Student: The target is a bacterial dehydrogenase, possibly a single domain of it: MVFISSESARNIPADMIHYGVTKTAQLSLARGLAKYVAGSGVTVNSVLPGPTISDGFAEMLKDDVAKTGKSLEELAKAFVMTHRPSSVIQRAASVEEVANMVVYVCSPQASATSGAALRVDGGVVDDIL

The starting minibinder is: GIYLIKDGNTFIVLVFEDGVLKSPVFVDNDESLAKAVAEKLSDYVKSVSSDDDDYDVQYINLN

Modelled complex:
């Protein structure tokens, strides 16, 4: 079982407090459910993406793409470096990169991972954990 | 089979194997991510399955 949360569950944006609250609540829910099913062989985790080139993110940048002639990836990188300067990969992730983490966590190979909040945020959360 | 269920702004990916629910994924307000997860789970299950079951993603909209 996997809940898609966000790096904003840990680094709550001051202009999106309610979003951060809902995303942190998902971490608590996933942790509680992991404990509730303890010993069953069912794992429960949260996955925390950072900036990700979703359809919504692409739509937000589409006017700037048309105006500047720059690629979506170029503009998404600039957005990340402006608003998430702690990013280690220094770009937005693709939805495919986030999905790869989710598929791994769902697989039998991740059977020892439960009750965890797992980052796939490109290092945006400025902490070791 | 594999199901991507849309209910308003919430997306749920369900995997059923022999009538048993496996590995549900809850995605809030991100359809493109939910689709990517569903399709990659389909690809994974097809790659490790030895049976002839169809694990193509089935899309369900509840609204």
């Amino acid at each position: 079982m996997v809940f898609i949360s966000s790096e904003s569950a840990r680094n709550i944006p001051a202009d999106m407090i309610h979003y951060g609250v809902t995303k942190t609540a998902q971490l608590s829910l996933a942790r509680g459910l992991a404990k509730y099913v303890a010993g069953s062989g069912v794992t429960v985790n949260s996955v925390l993406p950072g900036p990700t080139i979703s359809d919504g993110f692409a739509e937000m940048l589409k006017d700037d793409v048309a105006k500047t002639g720059k690629s979506l990836e170029e503009l998404a990188k600039a957005f990340v470096m402006t608003h998430r300067p702690s990013s280690v990969i220094q770009r937005a992730a693709s939805v495919e990169e986030v999905a790869n983490m989710v598929v791994y966590v769902c697989s039998p190979q991740a059977s020892a991972t439960s009750g965890a909040a797992l980052r796939v945020d490109g290092g945006v959360v400025d902490d070791i954990l | 089979g594999i199901y991507l269920i849309k209910d308003g702004n919430t997306f749920i990916v369900l995997v059923f194997e022999d009538g048993v629910l496996k590995s549900p994924v809850f995605v809030d307000n991100d359809e493109s991510l939910a689709k990517a997860v569903a399709e990659k789970l389909s690809d994974y299950v097809k790659s490790v399955s030895s049976d002839d079951d169809d694990y193509d993603v089935q899309y369900i909209n509840l609204n």

Tutor: Every structure and binding outcome here comes from prediction, and none from measurement.

Student: How would binding shift if the binder took on F to S at position 26 and L to E at position 41?

Tutor: It would likely weaken greatly, so the starting design remains the parent on which we build. Binder F26, on strand 3, lies against target M1 and F3, while binder L41, on helix 1, meets target V103. The variant has no reliable bound structure. Removing an aromatic ring and putting a charge beside valine could each do harm.

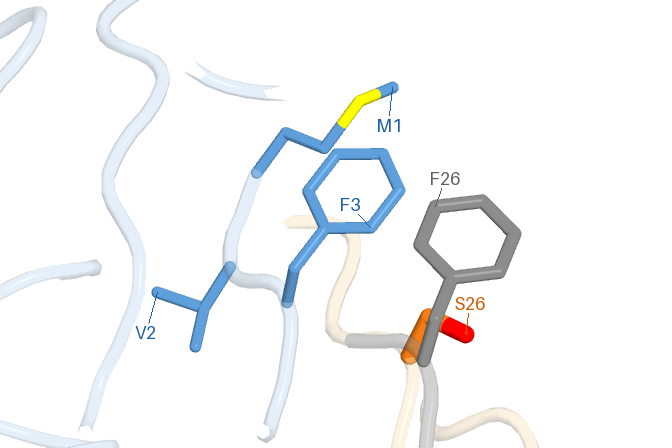
F to S at position 26, with the old side chain gray, the new one orange, and target M1, V2 and F3 blue. Only one of the repeated predictions is pictured each time, with dashes for its possible hydrogen bonds; the text follows the consensus of the predictions, so the two can differ.

Student: Do S to A at position 23 and V to Y at position 25 make the association less stable?

Tutor: Yes, it is predicted to be far less stable, and the parent stays. Binder S23 hydrogen-bonds to the backbone of target C106, and binder V25 nestles among target V2, I4 and V102. No convincing complex emerges afterward. Tyrosine may overfill that space, though alanine also removes a hydroxyl.

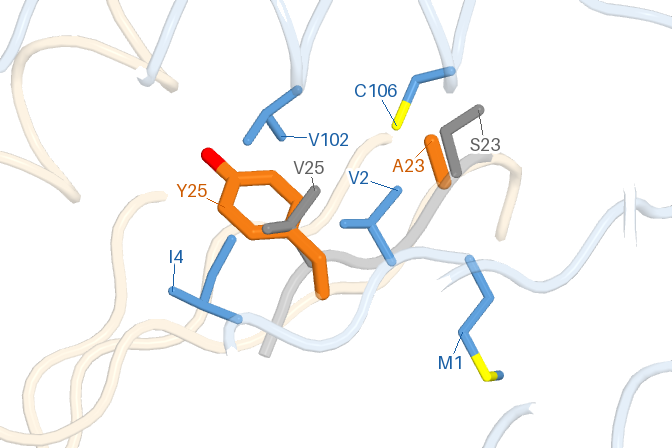
S to A at position 23 and V to Y at position 25, with target V2, I4, V102 and C106.

Student: Is N to G at position 9 likely to hurt the interaction?

Tutor: No, the predicted interaction stays about the same, and the mutation is not kept. Neither residue makes lasting contact with the target from this loop.

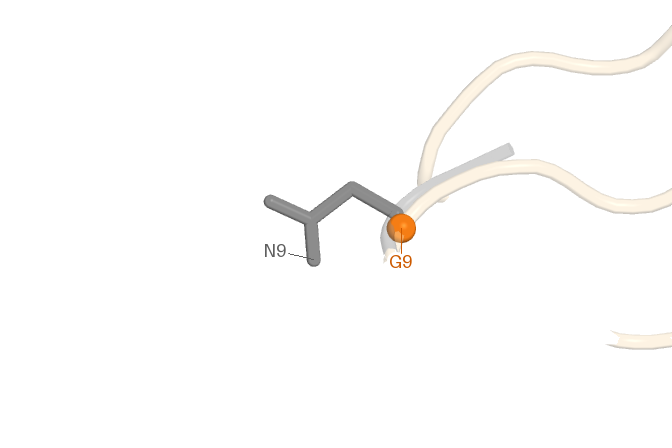
N to G at position 9, with no target residue close enough to show.

Student: Do D to S at position 30 and V to I at position 37 weaken or strengthen the grip?

Tutor: They strengthen the predicted grip, and this variant becomes the parent. Binder I37 keeps valine's contacts with target A99 and V102 and also reaches I4. In the binder's loop, D30 grazes target S54, whereas S30 grazes D55 too. Binder S32 loses contact with S54 but gains a hydrogen bond to D55, and binder E31 comes near that like-charged residue. Isoleucine's extra carbon may fill a hydrophobic gap, but the credit cannot be divided.

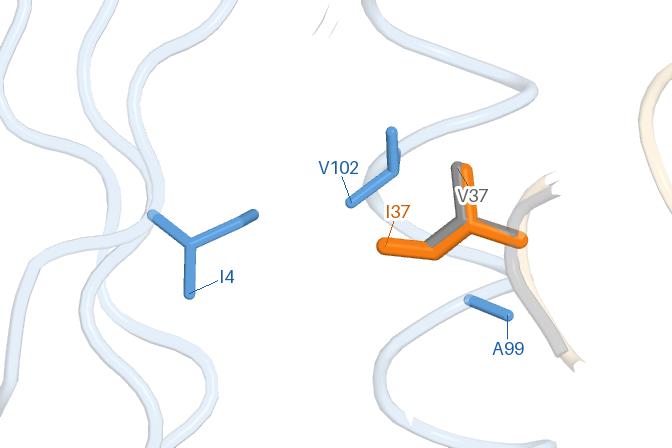
V to I at position 37, with target I4, A99 and V102.

Student: Does Y to T at position 44 make the binder stickier?

Tutor: No, it is predicted to be less sticky, so Y44 stays. This helix residue rests on target V103 and S107, while threonine only brushes V103, probably being too short. Binder I37 also loses target I4, and binder K40 shifts its packing from target E96 to V103.

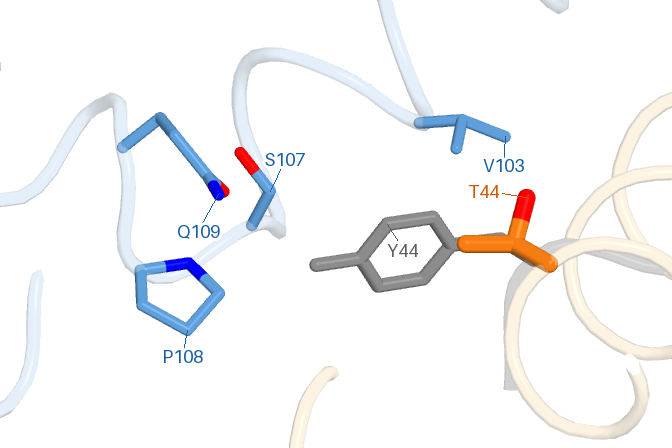
Y to T at position 44, with target V103, S107, P108 and Q109.

Student: How would binding shift with E to R at position 31 and I to F at position 37?

Tutor: It is expected to weaken sharply, and both are dropped. Arginine would remove the like-charge pairing of binder E31 with target D55, but phenylalanine may be too bulky for isoleucine's place against target I4, A99 and V102. With no dependable bound structure, that remains an inference.

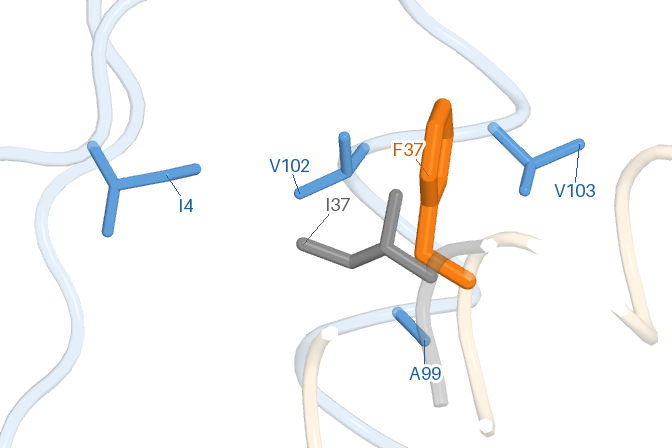
I to F at position 37, with target I4, A99, V102 and V103.

Student: Does P to I at position 24 make the association less stable?

Tutor: No, the modelled association becomes more stable, and I24 joins the parent. Both residues make a backbone hydrogen bond with target V2. Proline's packing against target M1 drops out here, as does the hydrogen bond from binder S23 to target C106, so the contacts don't explain the gain. Isoleucine may simply suit a strand better than proline does.

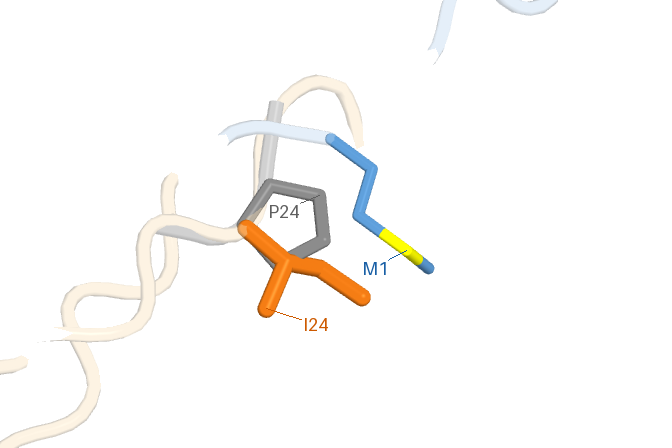
P to I at position 24, with target M1.

Student: Are I to P at position 24 and V to A at position 45 likely to hurt?

Tutor: Yes, they are predicted to hurt, so the parent stands. Binder P24 regains target M1 and keeps the backbone bond to V2, while binder position 45 has no persistent target contact either way. The loss fits the preference just seen for isoleucine, although alanine may contribute.

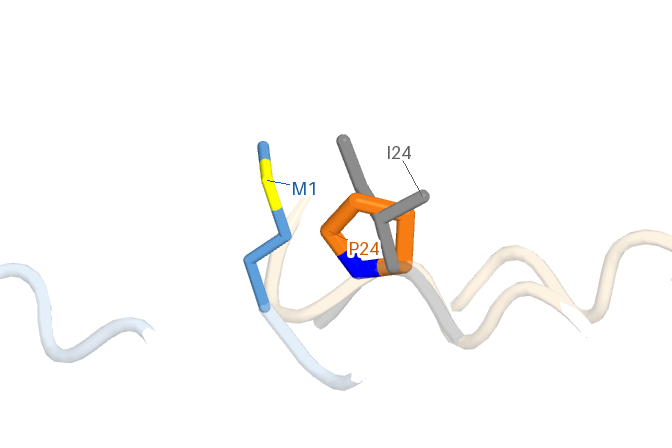
I to P at position 24, with target M1.

Student: Does V to M at position 27 weaken or strengthen the grip?

Tutor: Neither, the computed grip is essentially unchanged, and V27 stays. Both side chains lean on target I4, so methionine's length finds no new partner. A backbone hydrogen bond appears between binder S32 and target D55, without evident benefit.

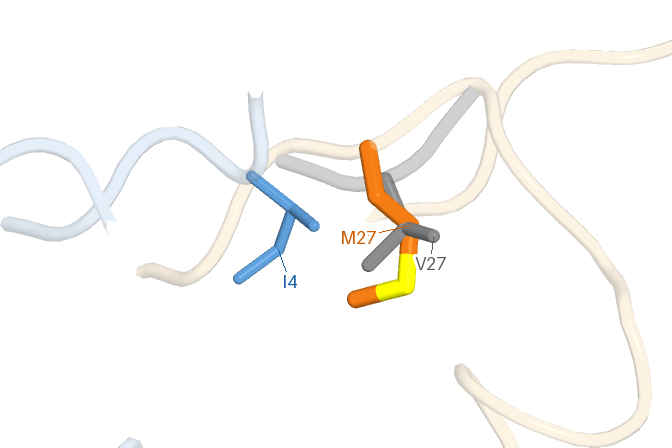
V to M at position 27, with target I4.

Student: Does K to R at position 40 make the binder stickier?

Tutor: No, it is predicted to be about equally sticky, so K40 remains. Lysine lies along target E96, A99 and N100, with a salt bridge to E96 and a hydrogen bond to N100. Arginine keeps A99 and that hydrogen bond but exchanges E96 for V103, apparently an even trade.

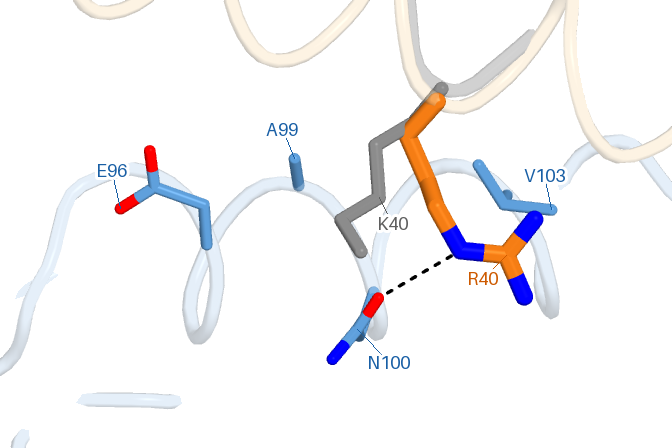
K to R at position 40, with target E96, A99, N100 and V103.

Student: How would binding shift with Y to P at position 44?

Tutor: Predicted binding becomes much weaker, and the variant is set aside. Tyrosine's contacts with target V103 and S107 vanish, although binder K40 picks up V103. Proline lacks the backbone hydrogen that helices use, so it may also distort helix 1.

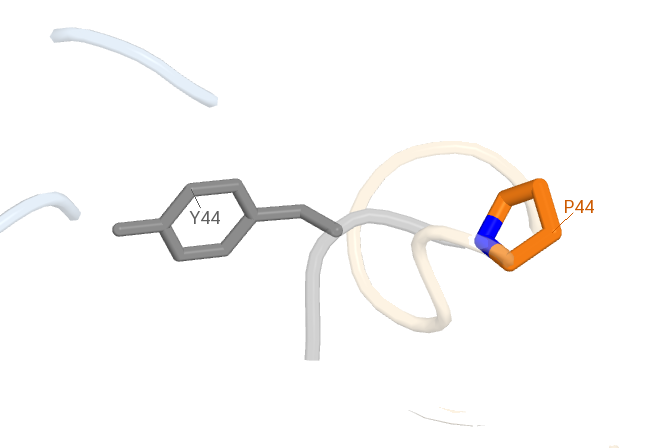
Y to P at position 44, with the old binder overlaid on the new pose and no target residue near enough to show.

Student: Does Y to E at position 44 make the association less stable?

Tutor: Yes, it is computed to be less stable, and the parent keeps Y44. Glutamate still reaches target V103 but not S107. Binder L41 loses target C106, while binder K40 gains V103. A flexible, charged side chain seems a poor substitute for a broad ring here.

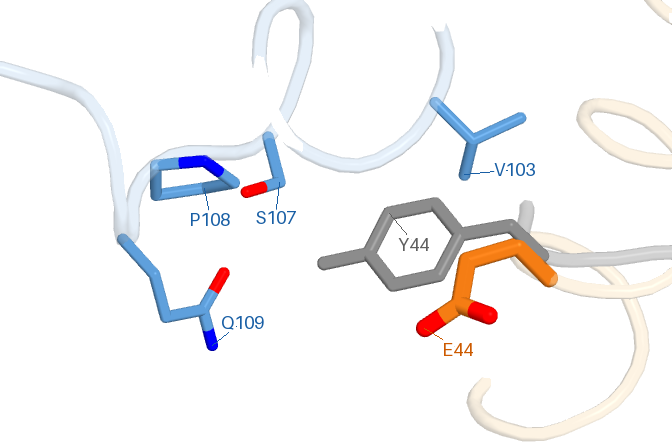
Y to E at position 44, with target V103, S107, P108 and Q109.

Student: Is D to E at position 28 likely to hurt the interaction?

Tutor: No, it is predicted to help, and E28 is carried forward. Binder D28, on strand 3, forms a salt bridge with target K23, whereas the longer glutamate only skims K23 and Q26. The charge is preserved, but these contacts don't account for the improvement.

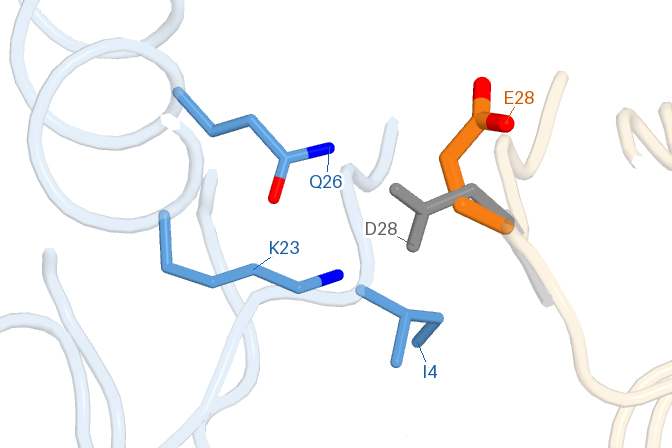
D to E at position 28, with target I4, K23 and Q26.

Student: Does E to R at position 39 weaken or strengthen the grip?

Tutor: Neither, the predicted grip is about the same, so E39 stays. Glutamate has no regular partner on the target, while arginine forms a salt bridge with target E96. The attraction may do little more than repay the cost of displacing water and restraining a long side chain.

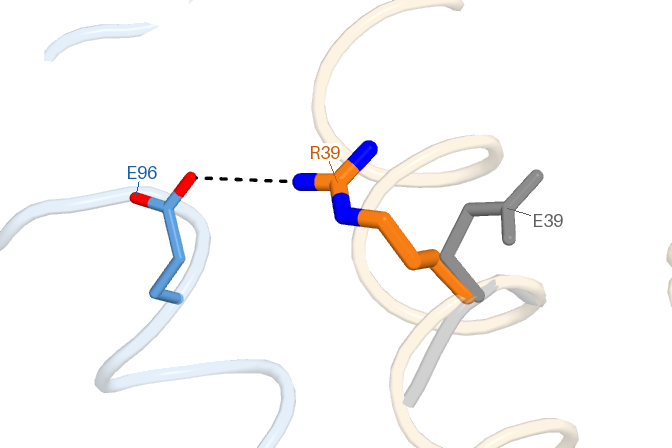
E to R at position 39, with target E96.

Student: Do L to I at position 33 and Y to N at position 44 make the binder stickier?

Tutor: No, it is expected to be less sticky, and neither is kept. Binder L33 sits against target V95 and V98, and isoleucine swaps V98 for T52 and S54. Binder N44 hardly reaches target V103, binder L41 loses target C106, and binder K40 moves from target E96 to V103. Losing tyrosine could explain the result, as before, leaving isoleucine's effect unknown.

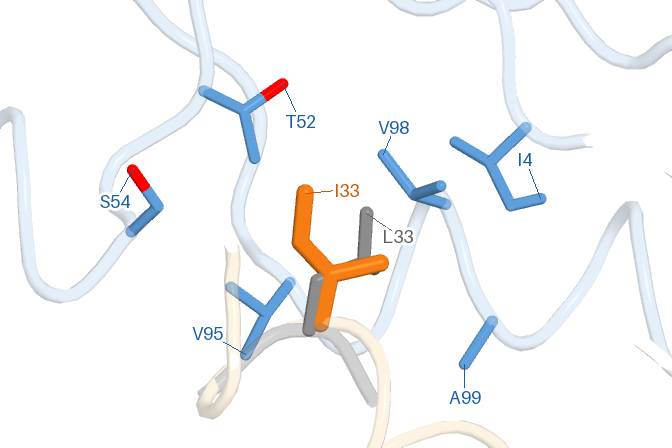
L to I at position 33, with target T52, S54, V95 and V98.

Student: How would binding shift with V to Y at position 27 and A to N at position 36?

Tutor: It is predicted to weaken severely, leaving the parent unchanged. Binder V27 touches target I4 and binder A36 touches target V95, but the variant cannot be placed with confidence. Methionine is tolerated at 27, so a rigid ring there, a larger polar residue at 36, or both may be responsible.

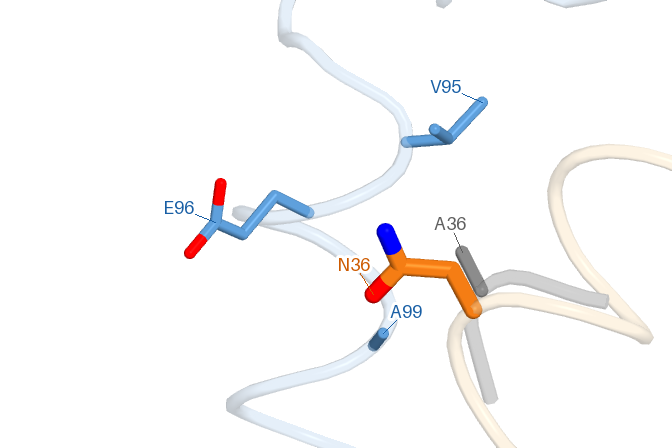
A to N at position 36, with target V95, E96 and A99.

Student: Does E to R at position 31, on its own, make the association less stable?

Tutor: No, modelled stability is about the same, and E31 remains. Arginine removes the like charge near target D55 but makes only glancing contact. This suggests that phenylalanine at 37 drives the loss in the earlier pair, though the parent now differs.

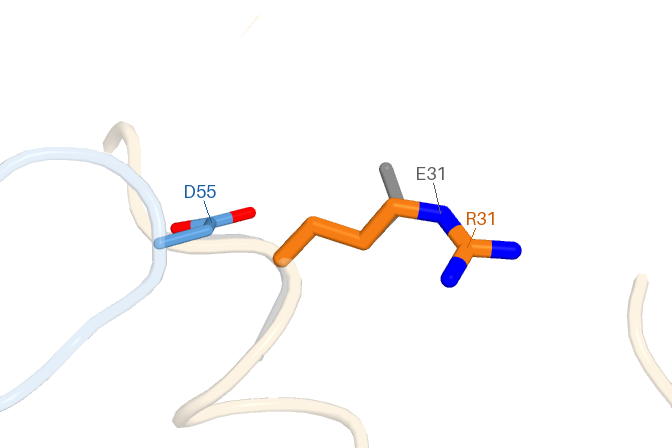
E to R at position 31, with target D55.

Student: Are I to Q at position 12 and D to K at position 51 likely to hurt?

Tutor: No, they are predicted to help, and both enter the parent. Binder position 12 is on strand 2 and position 51 is in a loop, and neither holds a target contact before or after. An effect on the binder's fold or overall charge is possible, but the contacts offer no explanation.

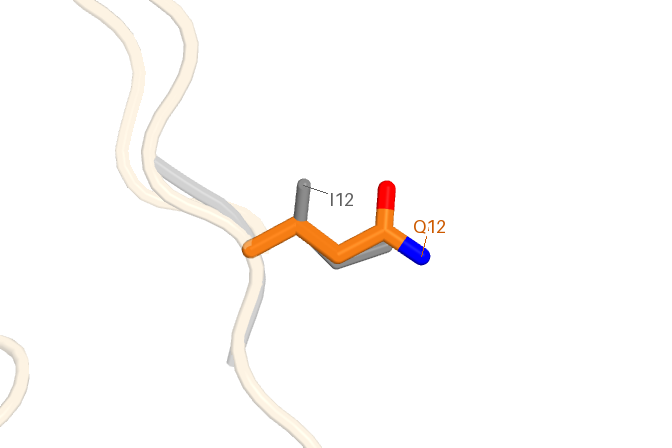
I to Q at position 12, with no target residue close enough to show.

Student: Does F to E at position 26 make the binder stickier?

Tutor: No, it is predicted to be less sticky, so F26 stays. Glutamate keeps the backbone hydrogen bonds to target V2 and I4 and still touches F3, but loses M1. Since the strands remain paired, the ring's hydrophobic packing appears to matter in itself.

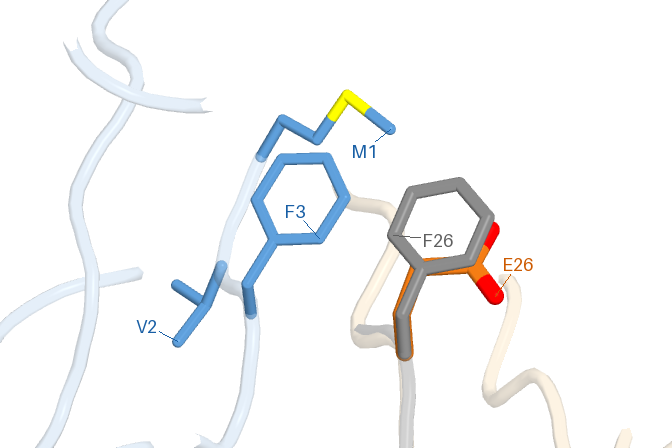
F to E at position 26, with target M1, V2 and F3.

Student: Which design is best overall?

Tutor: The current parent, which has a confidently modelled interface and is predicted to bind far better than the start. It carries I to Q at position 12, P to I at position 24, D to E at position 28, D to S at position 30, V to I at position 37 and D to K at position 51.

Its sequence is: GIYLIKDGNTFQVLVFEDGVLKSIVFVENSESLAKAIAEKLSDYVKSVSSKDDDYDVQYINLN

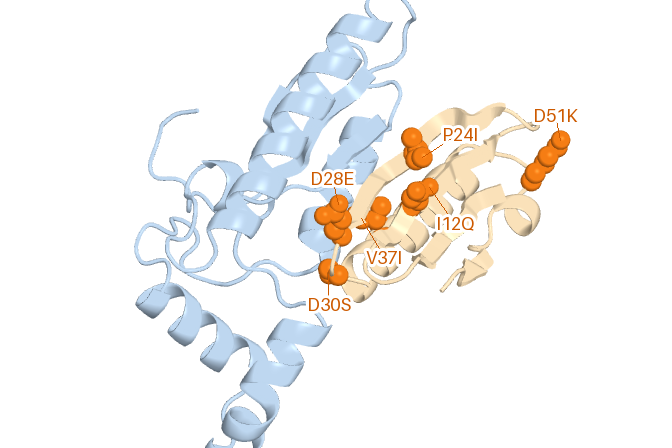
The whole final complex, with the target pale blue, the binder pale orange, and side chains that differ from the start as orange spheres.

Student: What does this target want from a binder?

Tutor: The predictions favor a strand that pairs with the target's first residues, beside a helix covering its hydrophobic patch from V95 to C106. On the strand, binder I24 and F26 bond to the target's backbone, and both touch target M1 in the final complex. Isoleucine is preferred over proline at 24 and phenylalanine over glutamate at 26, with compact nonpolar residues at 25 and 27, where the latter also accepts methionine.

On the binder's helix, they favor aliphatic L33, I37 and L41, a small A36, and lysine or arginine at 40 to hydrogen-bond with target N100. Binder Y44, spanning target V103 and S107, outperforms every replacement tried.

They argue against proline or smaller polar residues at 44. Paired mutations also caution, less conclusively, against rings at 25, 27 and 37 and polar or charged residues at 36 and 41. Adding a peripheral salt bridge or removing a like-charge pairing brings no clear predicted gain, so preserving strand pairing and snug hydrophobic packing comes first.